The target is a DUF2584 family protein from Metabacillus fastidiosus.

Target sequence: MGMPMEFNTMIVTKGNEKQIQENVFQLKKEGLRIYPMNIPIEVRKIIESETIGQALVIKIELENEQTVITYKFITGQNTNL

Starting binder: MSSSRRRLRLRVVIDPDGDAEAKVLEDVGDEELLRSAIETAIRVVRELLRRNPSLRRVGRVDVFMVPDD

Predicted structure:
């Protein structure tokens, strides 16, 4: 009896992210998920939209069948569309 | 020609002492991504078990790539 866990390679925010520091955001997702952590990955609002930018996932917390990721944009100056 | 559809399947096996080891069941064909997936899976599972020791009974975590959402 194994526990399933999804591997996602893109952060899809659906507008639910919260800024916690400059260029650093938190996002709660349903289900148990992991993301690549030492390489930049794309961030989009929805899968069909343009990229918002590239970010590093710096923390993954799993609890109660939910995943909270903390990620930091690696953009140079300001947020892009 | 080149694969445009990426697939990955890992199995993280939890031993009776609570240690975790990853086995690759399907390779995504991107070594950097695969290494990141393995490292992250082991790290996350170890932390999950540390916080929730009763989950050691599960014995195994299956990690698989799905369409992002």
């Amino acid at each position: 009896m194994g526990m399933p866990m999804e591997f996602n390679t893109m952060i899809v925010t659906k507008g639910n992210e919260k800024q916690i520091q400059e260029n650093v955001f938190q996002l709660k997702k349903e289900g148990l998920r992991i993301y690549p952590m030492n390489i930049p990955i794309e961030v989009r609002k929805i899968i069909e939209s343009e990229t918002i930018g590239q970010a590093l996932v710096i923390k993954i917390e799993l609890e109660n069948e939910q995943t909270v990721i903390t990620y930091k944009f690696i953009t140079g100056q300001n947020t892009n569309l | 020609m080149s694969s445009s559809r990426r697939r990955l399947r890992l199995r993280v096996v939890i031993d009776p002492d609570g240690d975790a080891e990853a086995k690759v069941l399907e390779d995504v064909g991107d070594e950097e991504l695969l290494r990141s997936a393995i490292e992250t899976a082991i790290r996350v599972v170890r932390e999950l078990l540390r916080r929730n020791p009763s989950l050691r009974r599960v014995g195994r975590v299956d990690v698989f790539m799905v369409p992002d959402d």

All structures and binding effects described here are inferred by computation rather than observed.

The first candidate, R7P/V63I/F64R/D69Q, is predicted to bind far worse than the starting design, our baseline. On the binder's third strand, R64 keeps its backbone hydrogen bonds but loses the phenylalanine's contact with target P4, while I63 trades target M5 for F7. In the tail, Q69 lets go of target K29 and R33. Binder position 7 has no lasting contact either way. No single change can be blamed.

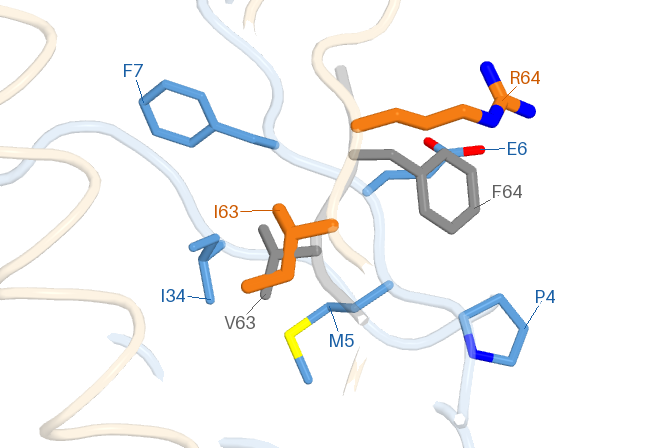
F64R and V63I near target P4, M5, F7 and I34, with old side chains gray, new ones orange and target residues blue. Here and below, any dashes link polar atoms that lie close in one sampled model; the text goes by what most predictions agree on, which may be fewer bonds.

Per the model, L8V/F64H greatly impairs recognition of the target. The shorter valine in the binder's loop no longer reaches target F7, and H64 loses target P4 while remaining paired through its backbone. Other contacts with target T9, I34 and I60 also disappear, suggesting a generally looser fit.

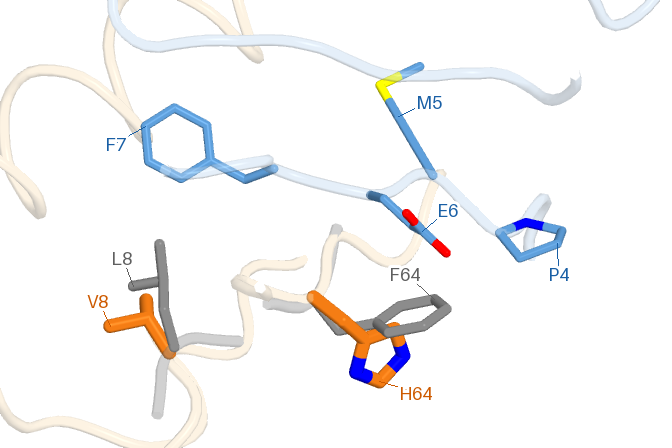
F64H and L8V beside target P4 through F7.

With V58Y/R60F, predicted binding stays about where it was. Y58, in the binder's second helix, covers target G2 and M3 as valine did. F60, on the third strand, keeps its backbone bond to target M3 and adds contact with M1. Rings seem tolerated here, but the baseline is unchanged.

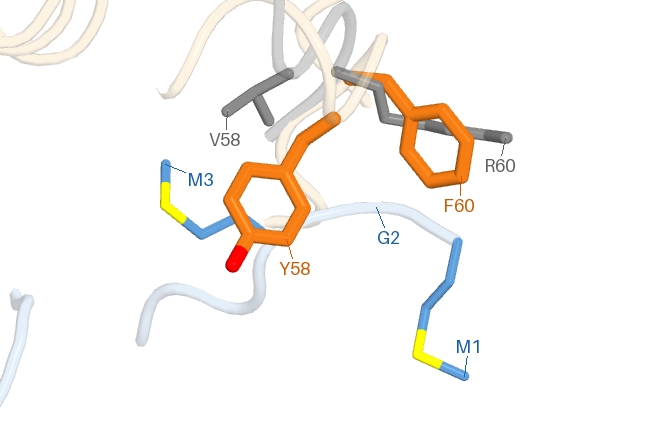
R60F and V58Y beside target M1, G2 and M3.

The modelled outcome for T40E/R51N, against the baseline, is a loss. Both sit in the binder's first helix. E40 still lies against target I34 and M37, plausibly a costly place for a charge because those side chains are nonpolar. N51 also gives up a glancing contact with target E63.

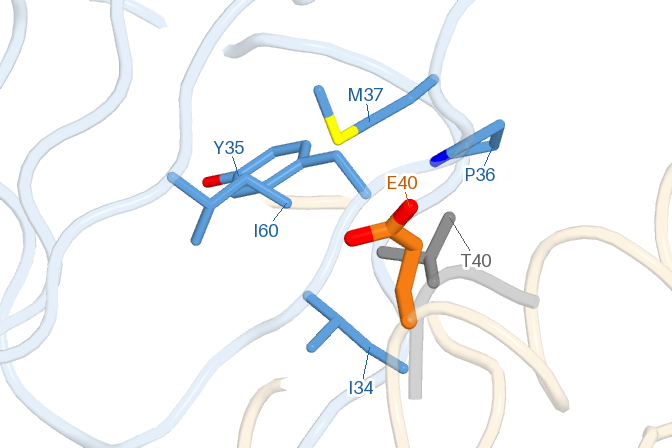
T40E among target I34, Y35, P36, M37 and I60.

As for L55E/R60K/D62E/D68K, the binder is expected to end up binding far worse. It cannot be placed reliably, so there are no new contacts to read. Previously, binder R60 and D62 paired with the target's first strand, D68 bonded to the backbone of target T9 and M10, and L55 had no stable contact. Lysine cannot accept hydrogen bonds as aspartate does, which may contribute.

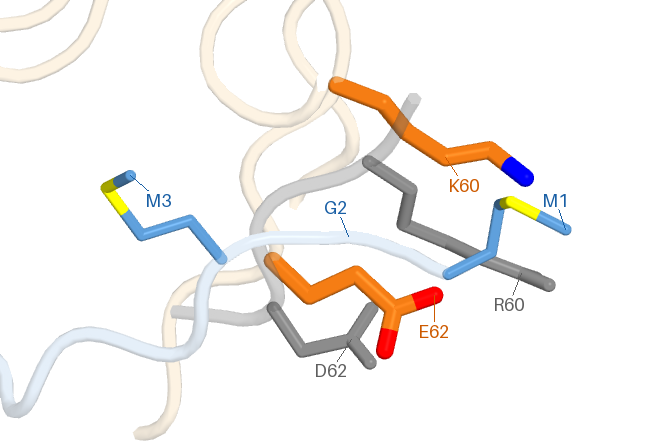
D62E and R60K with target M1, G2 and M3.

Per the model, S3A/E32R/V58Y/M65Q enhances recognition, and this candidate becomes the baseline. The contacts hardly explain why. Binder A3 makes no lasting contact, R32 in the first helix still rests on target I39, Y58 touches target M3 but no longer G2, and Q65 on the strand meets target F7 as methionine did. The credit belongs to the set.

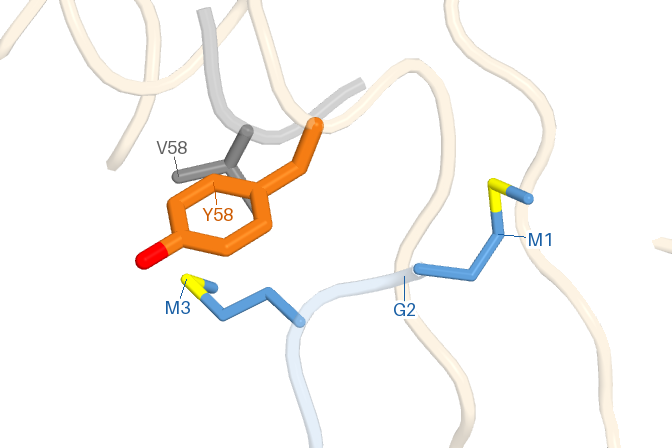
V58Y beside target M1, G2 and M3.

What happens to predicted binding with S36F/V61Y is that it falls sharply. In the binder's first helix, serine fitted against target P36 and hydrogen-bonded to the backbone of M37; phenylalanine does neither, retaining only target I39. On the strand, Y61 keeps target M3 but loses M5. Either ring may be too bulky for its site.

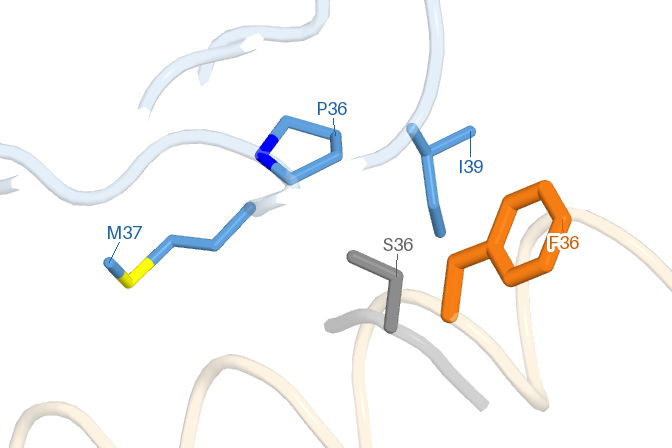
S36F beside target P36, M37 and I39.

For R32L/D69Q, the computed outcome is a large loss. Binder L32 still touches target I39. Q69 keeps the tail's backbone bonds to target K29 and R33, but a neutral amide cannot form the salt bridge that aspartate makes with R33 in this baseline. That missing charge pair is a plausible cause.

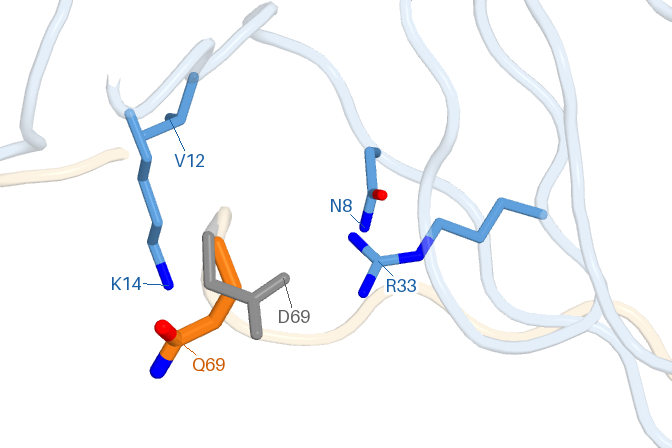
D69Q near target N8, V12, K14 and R33.

As for R32M/S36M/T40S/D69R, the binder ends up with far weaker predicted binding. Its first helix sheds packing: M32 leaves target I39, M36 loses target P36 and the bond to M37, and S40 keeps its hydrogen bond but no longer nestles against target I34 and M37. Binder R69 finds a salt bridge with target E6, yet brings positive charge close to target R33.

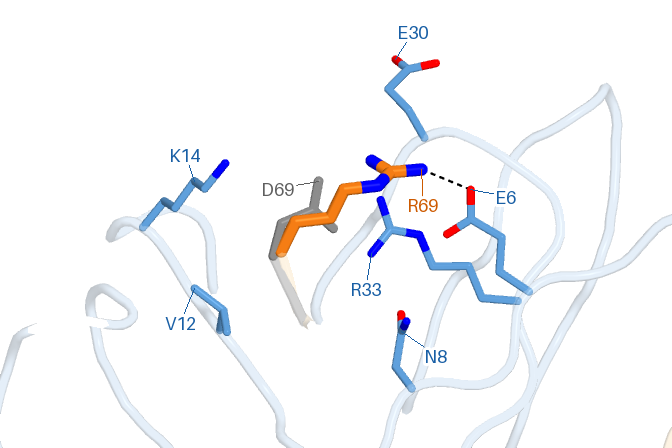
D69R near target E6, K14, E30 and R33.

According to the model, D62I/P67Q severely impairs recognition, and no dependable bound arrangement emerges. Binder D62 had paired with target M3 and M5, while P67 only grazed target N8. Isoleucine could in principle make the same backbone bonds, so the old contacts leave this unexplained, though removing proline might loosen the tail.

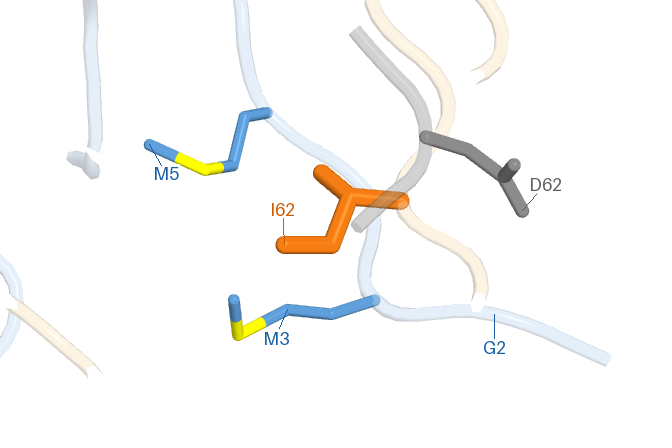
D62I with target G2, M3 and M5.

Predicted binding with L48D/D62E/D68M/D69H drops steeply, again without a trustworthy placement. L48D puts a charge where the binder's first helix met nonpolar target M3 and L62. The tail also loses the aspartates that engaged target T9, M10 and R33. Either could be damaging, and the effect of D62E cannot be separated from them.

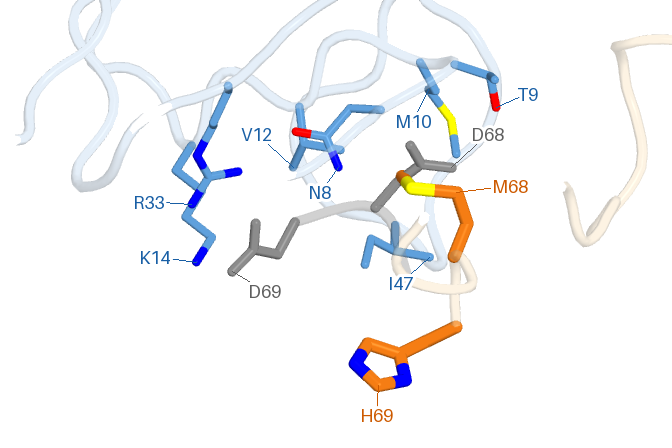
D68M and D69H with target N8, T9, M10 and R33.

The computed outcome for R60F/V63I is a gain, making it the new baseline. Binder F60 keeps arginine's contacts with target M1 and G2 and the backbone bond to M3. I63, a carbon larger than valine, reaches target F7 as well as I34. Fuller nonpolar packing may explain the gain, even though binder F64 stops touching target P4 and E6. Each change appeared earlier without a gain, so context seems to matter.

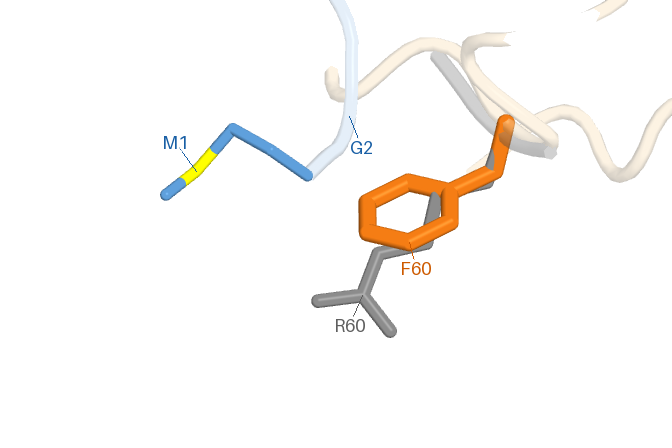
R60F beside target M1 and G2.

As for L8V/L48M, the binder is predicted to bind far worse. Its V8 still touches target F7, and M48 adds target M5 to M3 and L62. These contacts do not account for the loss; touching more residues need not mean fitting better.

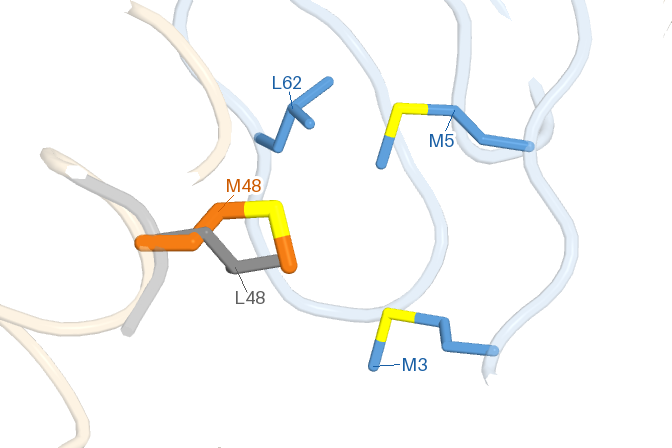
L48M among target M3, M5 and L62.

Per the model, A37T/D68S strongly impairs recognition. T37, in the binder's first helix, still meets target F7, but neighboring S36 loses target P36, perhaps because the branched threonine crowds the helix. Binder S68 preserves the bonds to target T9 and M10 and adds contact with N8, although the negative charge is gone.

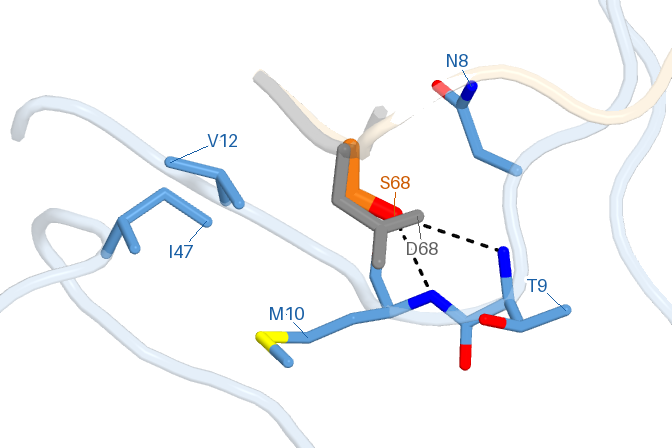
D68S near target N8, T9 and M10.

What happens with I63M/V66K is that modelled binding goes far down. Binder M63 swaps target F7 for M5. Just beyond the strand, K66 gains a salt bridge with target E6 and a backbone bond to N8. Elsewhere, packing against target P36 and I60 disappears, as does binder D68's bond to target T9. The new polar contacts apparently fail to compensate.

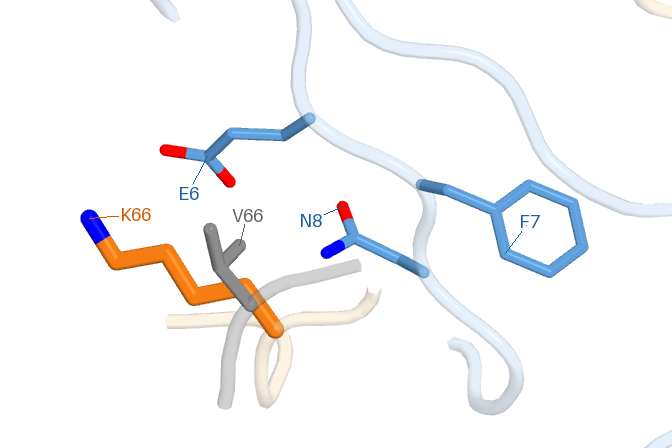
V66K beside target E6, F7 and N8.

Against the baseline, L8A/Y58F/D62N/I63V comes out as a large predicted loss. All the changed positions keep their partners: A8 meets target F7, F58 covers target G2 and M3, N62 stays paired with the target strand, and V63 even adds target M5. Smaller side chains might pack less snugly, but the contacts offer no clear explanation.

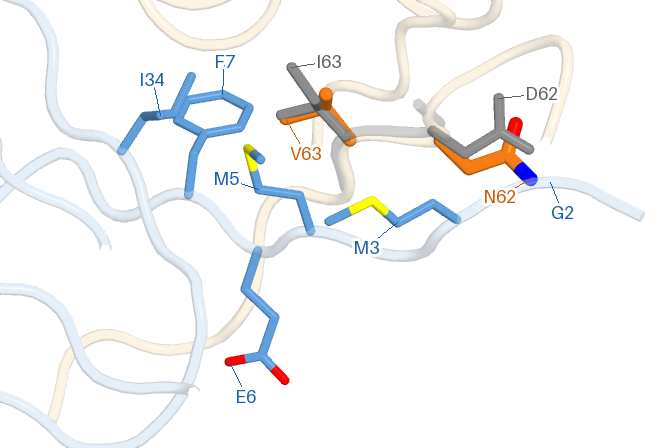
I63V and D62N near target M3, M5, F7 and I34.

As for L8V/F64H on the current baseline, the binder is expected to bind about as well as before, and the pair is not adopted. V8 retains target F7, and H64 retains its backbone bonds to target M5 and F7. This pair was very costly in the starting design, perhaps because it broke contacts with target F7 and P4; here the former survives and the latter is already absent. The result also casts suspicion on L48M in L8V/L48M, without isolating it.

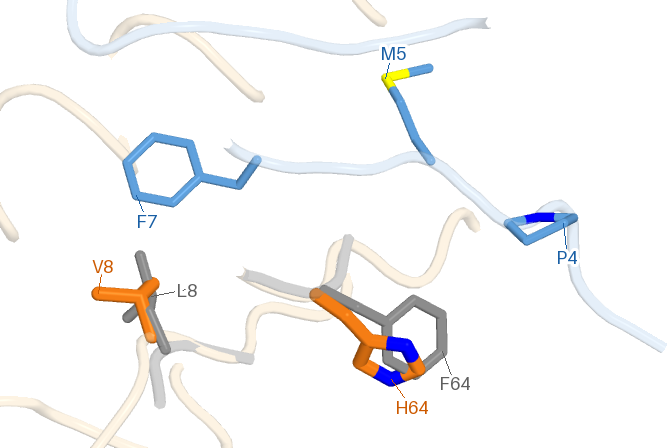
F64H and L8V beside target P4, M5 and F7.

The best design carries S3A/E32R/V58Y/R60F/V63I/M65Q. It is predicted to bind far better than the start, with a confidently modelled interface.

Final binder: MSASRRRLRLRVVIDPDGDAEAKVLEDVGDERLLRSAIETAIRVVRELLRRNPSLRRYGFVDIFQVPDD

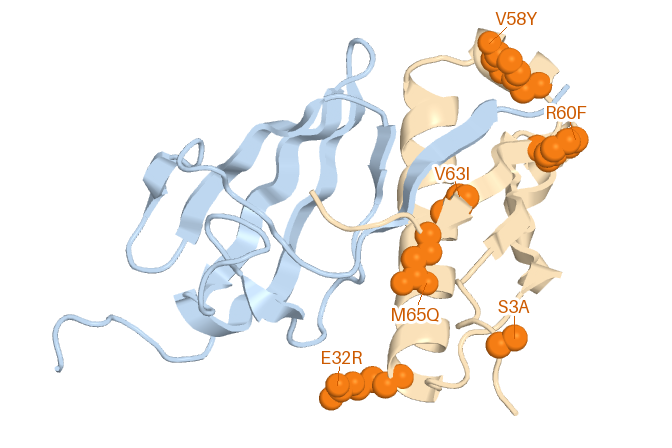
The final complex, with the target pale blue, the binder pale orange and side chains that differ from the start as orange spheres.

The predictions favor a binder whose positions 60, 62, 64 and 66 pair, backbone to backbone, with target M3, M5 and F7. Nonpolar side chains support that pairing: binder V61 against target M3 and M5, and binder I63 against target F7 and I34. Aromatic rings at binder 58 and 60 suit the target's N-terminus. Along the binder's first helix, the favored pattern is small residues at 36 and 37, with S36 and T40 bonding to the backbone of target M37, and aliphatic L33, V44 and L48 covering target P36, I34, I60 and L62. The tail does best when acidic, with D68 at target T9 and M10 and D69 at target R33.

The predictions disfavor charge at binder 40 or 48, extra bulk at 36, 37 or 61, and replacing the aspartates at 62, 68 or 69. Because every candidate combined changes, these preferences are inferences, and each may depend on the surrounding sequence.